Design review of a nanobody against a Bacillota toxin-antitoxin protein

The target is a protein, or possibly one domain of a protein, from a Bacillota toxin-antitoxin system.

Target sequence: MSQIDTLKQRILMMPKDFTYREAKKLLESMGFQEKNQGKTSGSRVKFYREMDKRVISLHKPHPGDIMKQYSVKLLVDFLKDLGEL

Starting nanobody (VHH), numbered sequentially along the chain: QVQLVESGGGMVQPGGSLRLSCAASGFTFSDYVMAWVRRAPGKGPEWVSTIDDDSDIIYYADSVKGRFTISRDNAKNTLYLQMNSLKPEDTALYYCARDQGLNTSGYDISKYYWGQGTQVTVSS

The two are predicted to dock like this:
């Protein structure tokens, strides 16, 4: 089982400790690219995939790296809508 | 309660222009990716354009690219669609659609909050 398959199984369980690093790894494995907002911009980052013209905006956690549960749910719903979960 | 109210539709000749507006209320508009979706007579919904929460990433369907411009004014909670060089095939009911926050990818409009639509008719 790949690292990515493990991340897919993990996020589907709605874990309370899912991190931004894990979300980024998962999205990039699916062909999404992170768009930087600059050093002084707010905490939001965008992930986009030009092939099918999809975009998601994520809030980087601060402090720490653990995403809020509502953000995890929205990411799961997004990936399910794409057929990636 | 979440409300999206489209306006600005009408009848126009081929080559004409219209500007659609969508007034949003009942949610923090500036947090959401927004889209325009249209439904032509006898057809299913067709995605038209998407704009992210701060107008940084914008996508268009190939059929409208170069003719339509999506924009938003987060201070006024309003989404816009400027439609130029209109063609008869653009005739449709146009819907403003809210993605569910970070869940931006679905063109299944049953999963979005969306308005009643505004009719655009392009005919000579």
């Amino acid at each position: 089982m790949s690292q990515i398959d493990t991340l897919k199984q993990r996020i589907l369980m709605m874990p309370k400790d899912f991190t931004y690093r894990e979300a980024k790894k998962l999205l990039e494995s699916m062909g999404f690219q992170e768009k930087n907002q600059g050093k002084t911009s707010g905490s939001r980052v965008k992930f986009y995939r030009e092939m099918d013209k999809r975009v998601i905006s994520l809030h980087k956690p601060h402090p720490g790296d653990i995403m809020k549960q509502y953000s995890v749910k929205l990411l799961v719903d997004f990936l399910k809508d794409l057929g990636e979960l | 309660q979440v409300q999206l109210v489209e306006s600005g539709g009408g009848m126009v000749q081929p080559g004409g222009s219209l500007r659609l507006s969508c007034a949003a209320s009942g949610f923090t508009f500036s947090d959401y990716v927004m889209a325009w979706v249209r439904r032509a007579p006898g057809k299913g919904p067709e995605w038209v354009s998407t704009i992210d929460d701060d107008s940084d990433i914008i996508y268009y369907a190939d059929s409208v690219k170069g003719r339509f411009t999506i924009s938003r004014d987060n201070a006024k909670n309003t989404l816009y669609l400027q439609m130029n060089s209109l063609k008869p095939e653009d005739t449709a009911l146009y819907y403003c659609a809210r993605d569910q926050g970070l869940n931006t990818s679905g063109y299944d409009i049953s999963k979005y909050y969306w308005g009643q639509g505004t009719q655009v008719t392009v005919s000579s």

All structures and binding effects described here are computed predictions, and none has been measured.

Trial 1 puts phenylalanine in place of the binder's Ile57 in CDR2 and serine in place of Gln100 in CDR3. Predicted affinity is lower than for the starting design, which remains the reference. Ile57 sits against target Lys35, Lys46, Tyr48 and Val55, while Gln100 only grazes target Leu74. The ring may be too bulky for the isoleucine's site, but the variant has no reliable pose and the two edits cannot be separated.

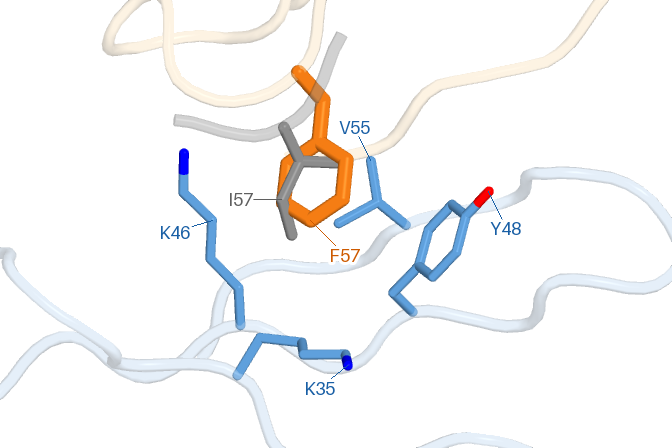
Phenylalanine in place of Ile57, with the old side chain gray, the new one orange, and target Lys35, Lys46, Tyr48 and Val55 blue. The close-ups each come from a single predicted structure, whose polar contacts are dashed; some don't hold up in repeat predictions, and the text doesn't count them.

Trial 2, aspartate in place of Ser105 in CDR3, is computed to be favorable. The serine brushes target Asp81, and the aspartate has no lasting partner, so the contacts do not explain the gain. This variant becomes the reference.

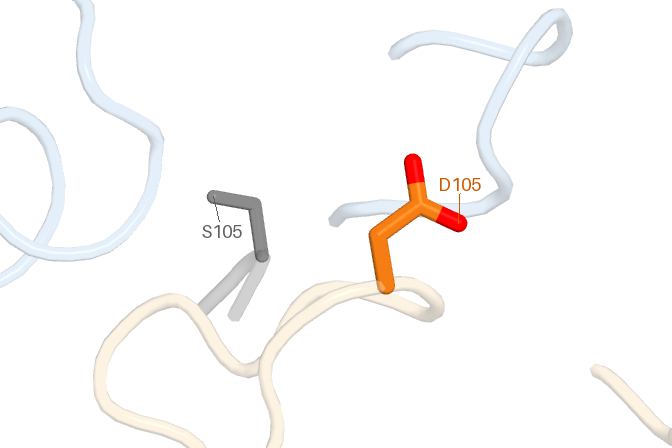
Aspartate in place of Ser105, with the old binder laid onto the new pose and no target residue near enough to draw.

Trial 3 edits CDR3 with serine in place of Gly101 and tyrosines in place of Asn103 and Thr104. It comes out far behind in the prediction. Gly101 lies at the fringe of target Arg54, Phe78, Asp81 and Leu82, Asn103 just reaches Arg54, and Thr104 holds no stable contact. The variant cannot be placed with confidence, leaving the cause open.

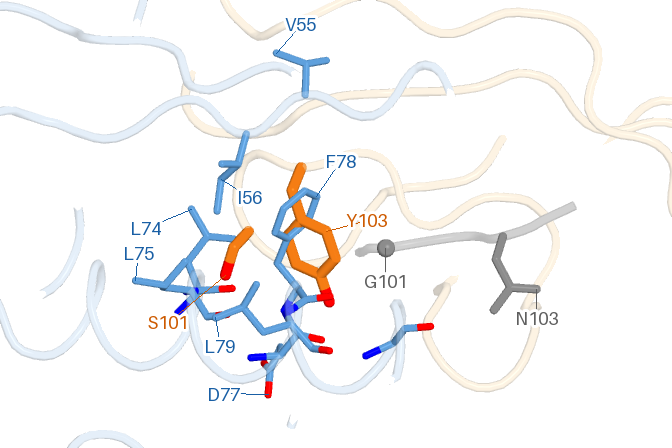
Serine in place of Gly101 and tyrosine in place of Asn103, laid onto the earlier pose near target Ile56, Leu74, Phe78 and Asp81.

Trial 4 has arginine in place of Tyr59 in CDR2 and serine in place of Thr104, and it strongly underperforms in silico. Tyr59 hydrogen bonds to target Glu50 and rests against Glu50, Lys53 and Val55. No dependable pose emerges, but losing the ring and bringing a positive charge near Lys53 are plausible costs.

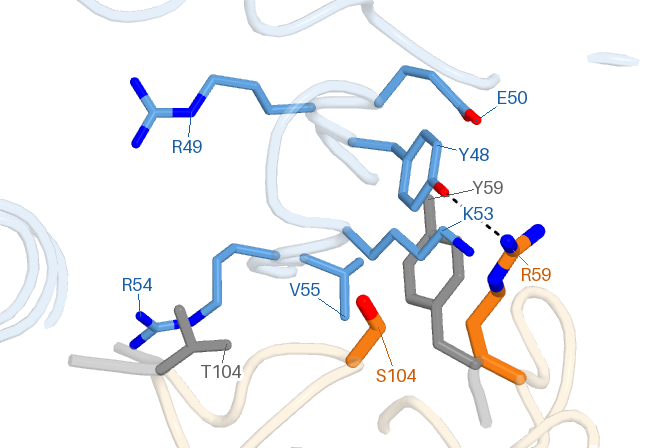
Arginine in place of Tyr59 and serine in place of Thr104, with target Glu50, Lys53, Arg54 and Val55.

Trial 5 puts tyrosine in place of Asn103, serine back in place of Asp105, and proline in place of Tyr107, all in CDR3. Predicted affinity is much higher. Before, Asn103 and Tyr107 only skim target Arg54, and Asp105 has no steady partner. In the shifted pose, Tyr103 lies against target Arg44 and Ser57, and Pro107 against target Asp81 and Leu82. The backbones of Tyr103 and Ser105 hydrogen bond to those of target Ser57 and Val55, respectively, and binder Thr104 settles onto target Ile56 and Phe78. Pairing with the target strand probably outweighs the salt bridges that binder Asp31 and Asp53 lose with target Arg44. All three edits pass into the new reference.

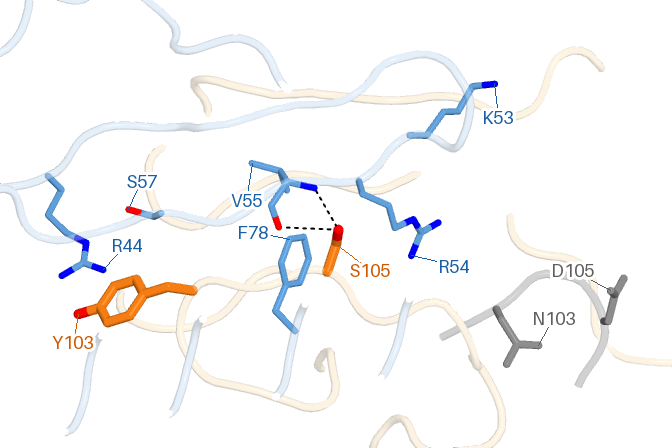
Tyrosine in place of Asn103 and serine in place of Asp105 near target Arg44, Val55 and Ser57, with the old binder laid onto the new pose.

Trial 6, with glutamine in place of Asp54 in CDR2 and threonine in place of Tyr103, comes out behind in the prediction. The salt bridge from Asp54 to target Lys46 gives way to a glancing contact. As the pose moves, Thr103 meets target Ile56, Leu74 and Phe78 without the tyrosine's backbone bond to Ser57, and binder Thr104 loses its packing. Either edit could be responsible.

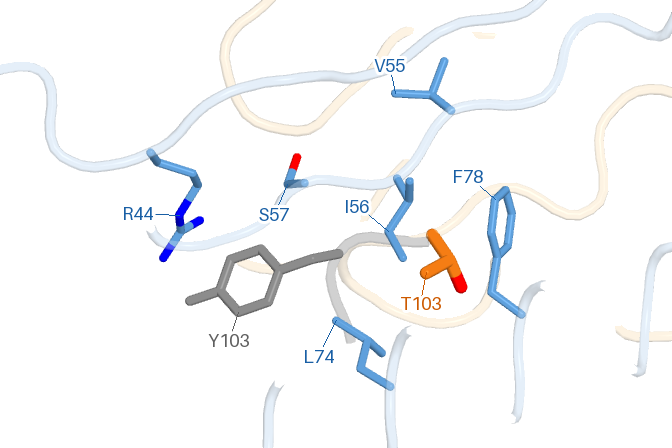
Threonine in place of Tyr103, with target Arg44, Ile56, Ser57, Leu74 and Phe78.

Trial 7 makes a single edit, asparagine in place of Tyr103, and predicted affinity is much lower. Asn103 keeps the backbone bond to target Ser57 but no longer covers Arg44, and CDR2 loses contacts with target Lys35. Binder Asp53 and Asp62 gain salt bridges, which do not compensate. This isolates the value of the tyrosine and suggests that its broad ring supplies packing that a small amide cannot.

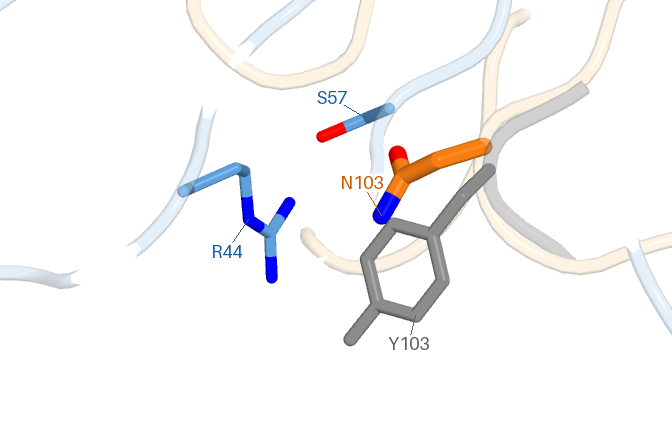
Asparagine in place of Tyr103, beside target Arg44 and Ser57.

Trial 8 combines alanine in place of Val33 in CDR1, valine in place of Tyr59, and tyrosine in place of Leu102 in CDR3. The set is computed to be unfavorable. Ala33 loses a faint contact with target Val55, and Val59 keeps target Lys53 while exchanging Glu50 for Tyr48. Tyr102 presses on target Leu74, which the leucine hardly reaches, and bonds to the Ser57 backbone. The shifted pose also pulls binder Asp56 off target Lys35, so losses in CDR2 may outweigh gains in CDR3.

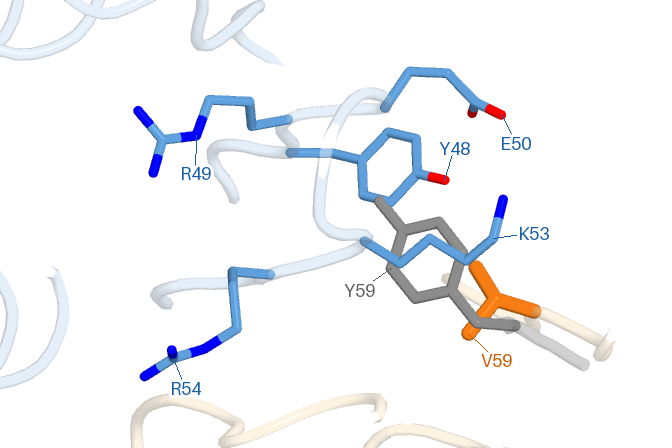
Valine in place of Tyr59, with target Tyr48, Glu50 and Lys53.

Trial 9 puts serine in place of Asp56 in CDR2 and leucine in place of Thr104. It underperforms in silico by a wide margin. Asp56 has a salt bridge and a backbone hydrogen bond to target Lys35, while Thr104 fits against target Ile56 and Phe78. Serine gives up the charge and leucine may crowd the target strand, though there is no trustworthy pose to confirm either explanation.

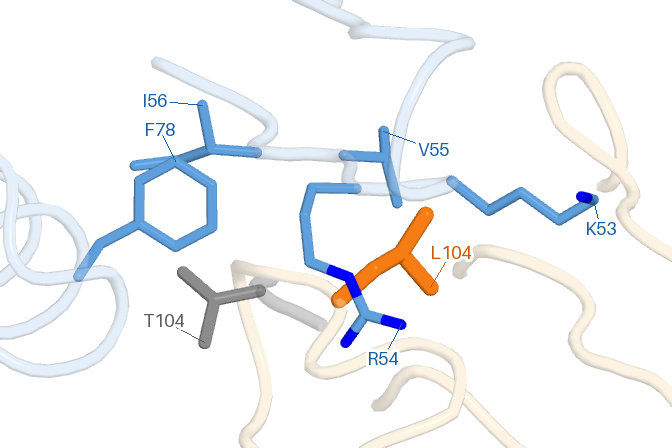
Leucine in place of Thr104, laid onto the earlier pose near target Val55, Ile56 and Phe78.

Trial 10 pairs glutamine in place of Tyr59 with tyrosine in place of Leu102, and comes out far behind in the prediction. Gln59 bonds to the backbone of target Lys53 but leaves Glu50. Tyr102 adds hydrogen bonds to target Ser57 and Tyr70, yet the pose shifts and binder Tyr103 loses its hold on target Arg44 and Ser57. The new contacts appear to come at the expense of existing ones.

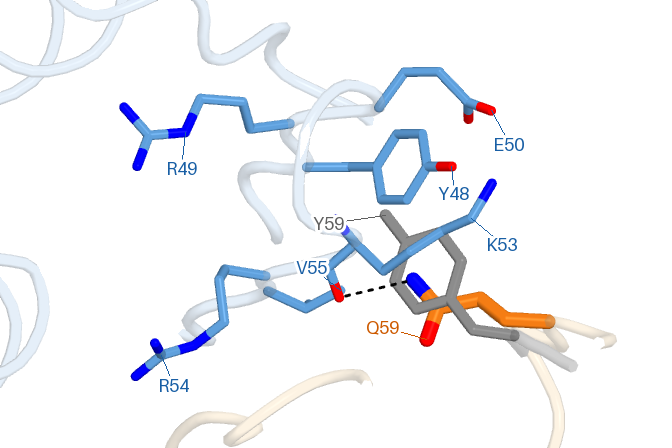
Glutamine in place of Tyr59, with target Tyr48, Glu50, Lys53 and Val55.

Trial 11 has glutamate in place of Asp53 in CDR2, methionine in place of Ile57, and valine in place of Leu102. Predicted affinity is far lower. In the reference, Asp53 pairs with target Lys46, Ile57 nestles by target Tyr48 and Val55, and Leu102 grazes target Leu74. The variant's pose is uncertain. Each edit preserves charge or hydrophobicity, so length and shape probably matter at one or more of these positions.

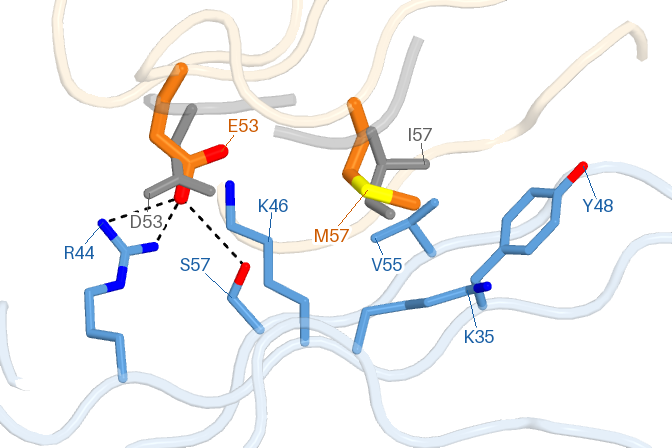
Methionine in place of Ile57 and glutamate in place of Asp53, with target Arg44, Lys46, Tyr48 and Val55.

Trial 12 puts valine in place of Asp56 and, in CDR3, tyrosine in place of Ser105 and threonine in place of Ile109. It is computed to be unfavorable. Val56 stays against target Lys35 and Lys46 but cannot form a salt bridge. Tyr105 lies on target Asp81 without the serine's hydrogen bonds to Val55, and position 109 has no steady contact either way. The lost polar bonds are a likely cost.

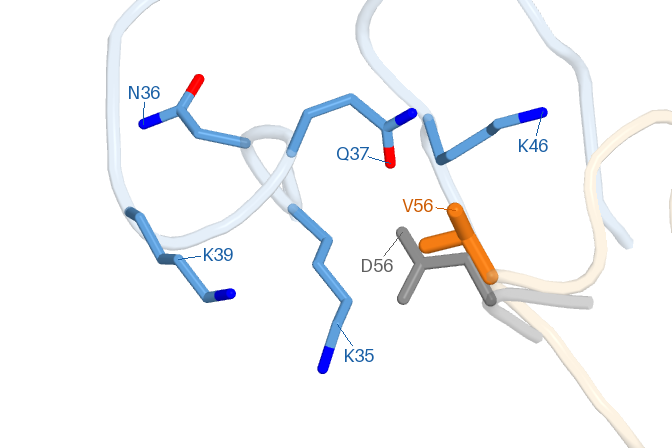
Valine in place of Asp56, with target Lys35, Gln37 and Lys46.

Trial 13 introduces tyrosine in place of Asp53, tryptophan in place of Asp54, and methionine in place of Thr104. It heavily underperforms in silico. Both aspartates form salt bridges with target Lys46, which neutral rings cannot reproduce, and methionine lengthens the side chain beside target Ile56 and Phe78. Lost charge pairing is a reasonable explanation, but the model finds no convincing pose.

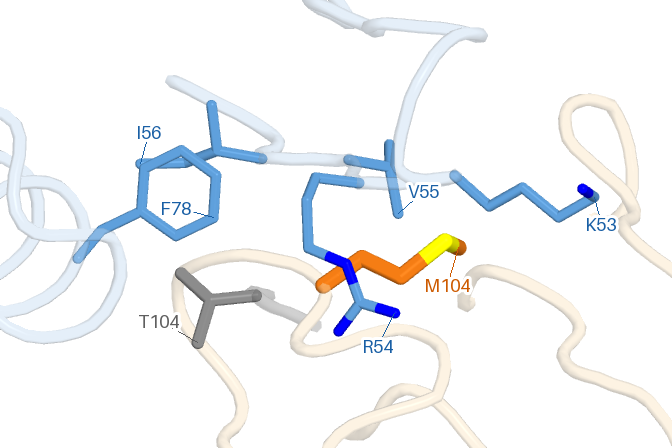
Methionine in place of Thr104, laid onto the earlier pose near target Arg54, Val55, Ile56 and Phe78.

Trial 14 has serine in place of Asp54, isoleucine in place of Leu102, and leucine in place of Gly106 in CDR3. Predicted affinity is lower. Ser54 reduces the salt bridge with target Lys46 to a hydrogen bond, Ile102 sits more fully on target Ser57 and Leu74, and Leu106 keeps the backbone bond to target Arg54. The pose shifts and binder Tyr103 loses contacts with target Arg44 and Ser57, which may add to the cost of the missing charge.

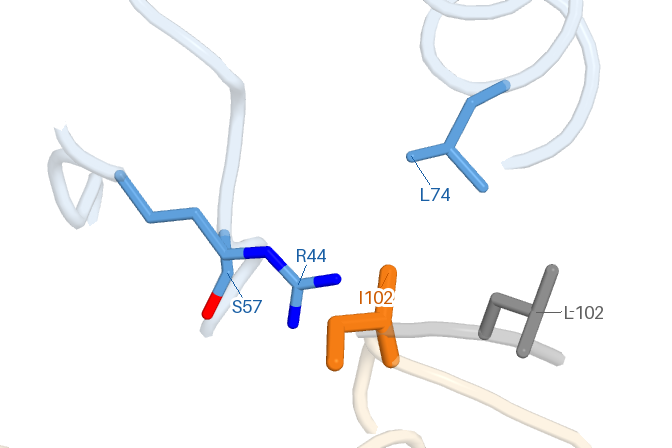
Isoleucine in place of Leu102, with target Arg44, Ser57 and Leu74.

Trial 15 tests glutamine in place of Tyr59 alone, and it is computed to be strongly unfavorable. As in trial 10, Gln59 bonds to the backbone of target Lys53 and gives up Glu50, while binder Tyr103 is dislodged from target Arg44 and Ser57. This edit is therefore enough to cause a large predicted loss without Tyr102. The ring at 59 seems to help position the whole binder.

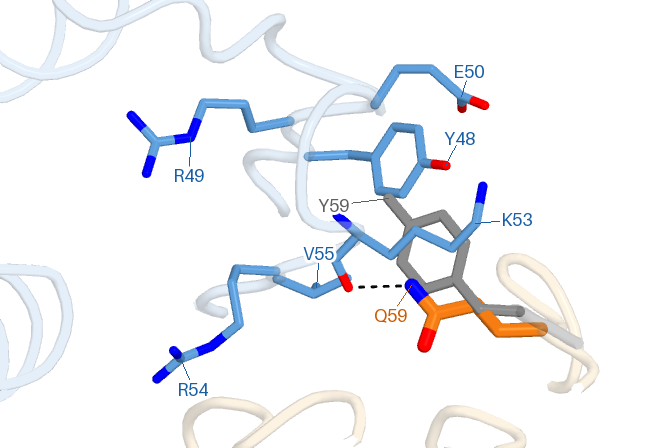
Glutamine in place of Tyr59, beside target Glu50, Lys53 and Arg54.

Trial 16 puts isoleucine in place of Asp56 and leucines in place of Tyr103 and Pro107. In the prediction it comes out far behind. Ile56 touches target Lys35 without the salt bridge, Leu103 turns to target Ile56, Leu74 and Phe78, and Leu107 meets target Asp52 and Lys53 instead of Asp81 and Leu82. Binder Ser105 also loses its backbone pairing with target Val55. The aliphatic side chains apparently do not repay what this rearrangement costs.

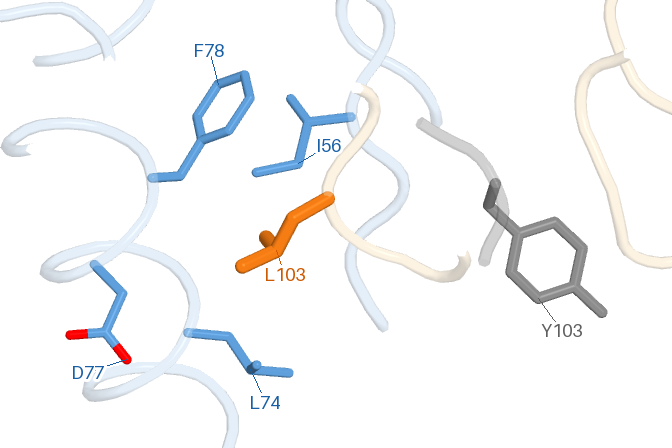
Leucine in place of Tyr103 near target Ile56, Leu74, Asp77 and Phe78, with the old binder laid onto the new pose.

Trial 17 puts tyrosine in place of Asp56 and asparagine in place of Thr104. It far outperforms the reference in silico, and both edits are kept. Tyr56 gives up the salt bridge but spreads over target Lys35, Asn36, Gln37 and Lys46, with a hydrogen bond to the Asn36 backbone. Asn104 exchanges the threonine's packing on target Ile56 and Phe78 for hydrogen bonds along target Lys53, Arg54 and Val55. An amide can both donate and accept hydrogen bonds, which probably suits this exposed strand. In the shifted pose, binder Leu102 takes over from Tyr103 in pairing with target Ser57, and binder Asp53 regains its salt bridge to target Arg44. Neither edit is tested alone, so the credit belongs to the pair.

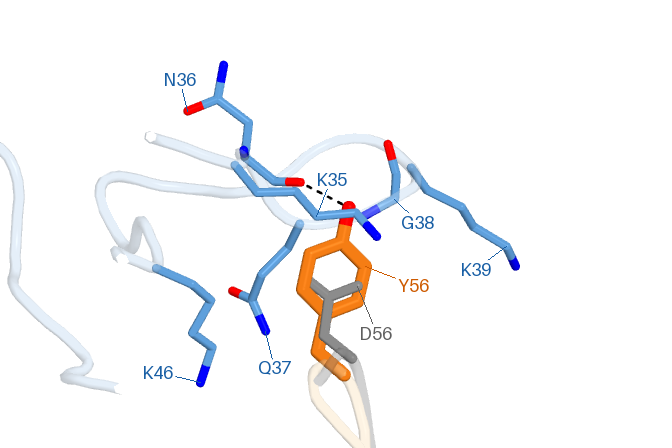
Tyrosine in place of Asp56, with target Lys35, Asn36, Gln37 and Lys46.

The trial 17 variant is the best of the series, with a confidently modelled interface and much higher predicted affinity than the start. It differs from the start by Tyr56, Tyr103, Asn104 and Pro107.

Final design: QVQLVESGGGMVQPGGSLRLSCAASGFTFSDYVMAWVRRAPGKGPEWVSTIDDDSYIIYYADSVKGRFTISRDNAKNTLYLQMNSLKPEDTALYYCARDQGLYNSGPDISKYYWGQGTQVTVSS

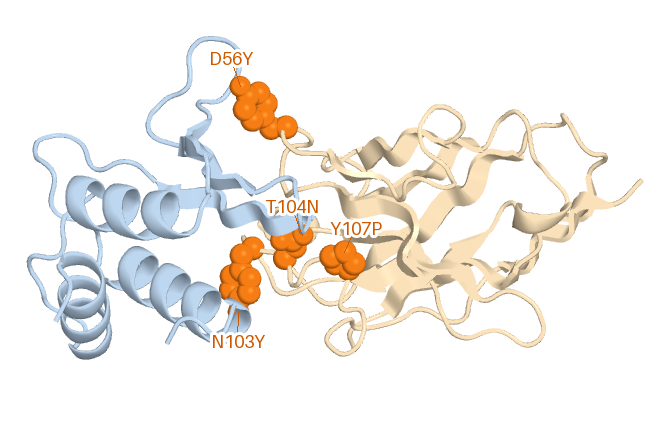
The whole final complex, with the target pale blue, the binder pale orange, and side chains that differ from the start as orange spheres.

In CDR2, the predictions favor an acidic patch beside well-fitted packing residues. Binder Asp52, Asp53 and Asp54 all pair with target Lys46, and the latter two also with Arg44. Ile57 rests on target Tyr48 and Val55, and Tyr59 covers target Glu50, Lys53 and Arg54. Position 56 need not be acidic, since the best design has a tyrosine that both packs and hydrogen bonds there, although variants carrying serine, valine or isoleucine fall behind.

In CDR3, the predictions favor hydrogen bonding along the target strand from Lys53 to Ser57, supplied by binder Asn104 and the backbone of Leu102. They also favor tyrosine at 103, which ends up against target Ile56 and the helix face of Leu74, Asp77, Phe78 and Asp81. Binder Pro107 and framework Trp47 lean on target Lys53, and binder Lys111 pairs with target Asp81.

The clearest things to avoid are glutamine at 59 and asparagine at 103, each a large predicted loss on its own. Evidence from combined edits also argues against replacing Asp53, Asp54 or Ile57, and against large hydrophobic side chains at 104. Because edits often move the entire modelled pose, any new contact should be weighed against what is lost elsewhere.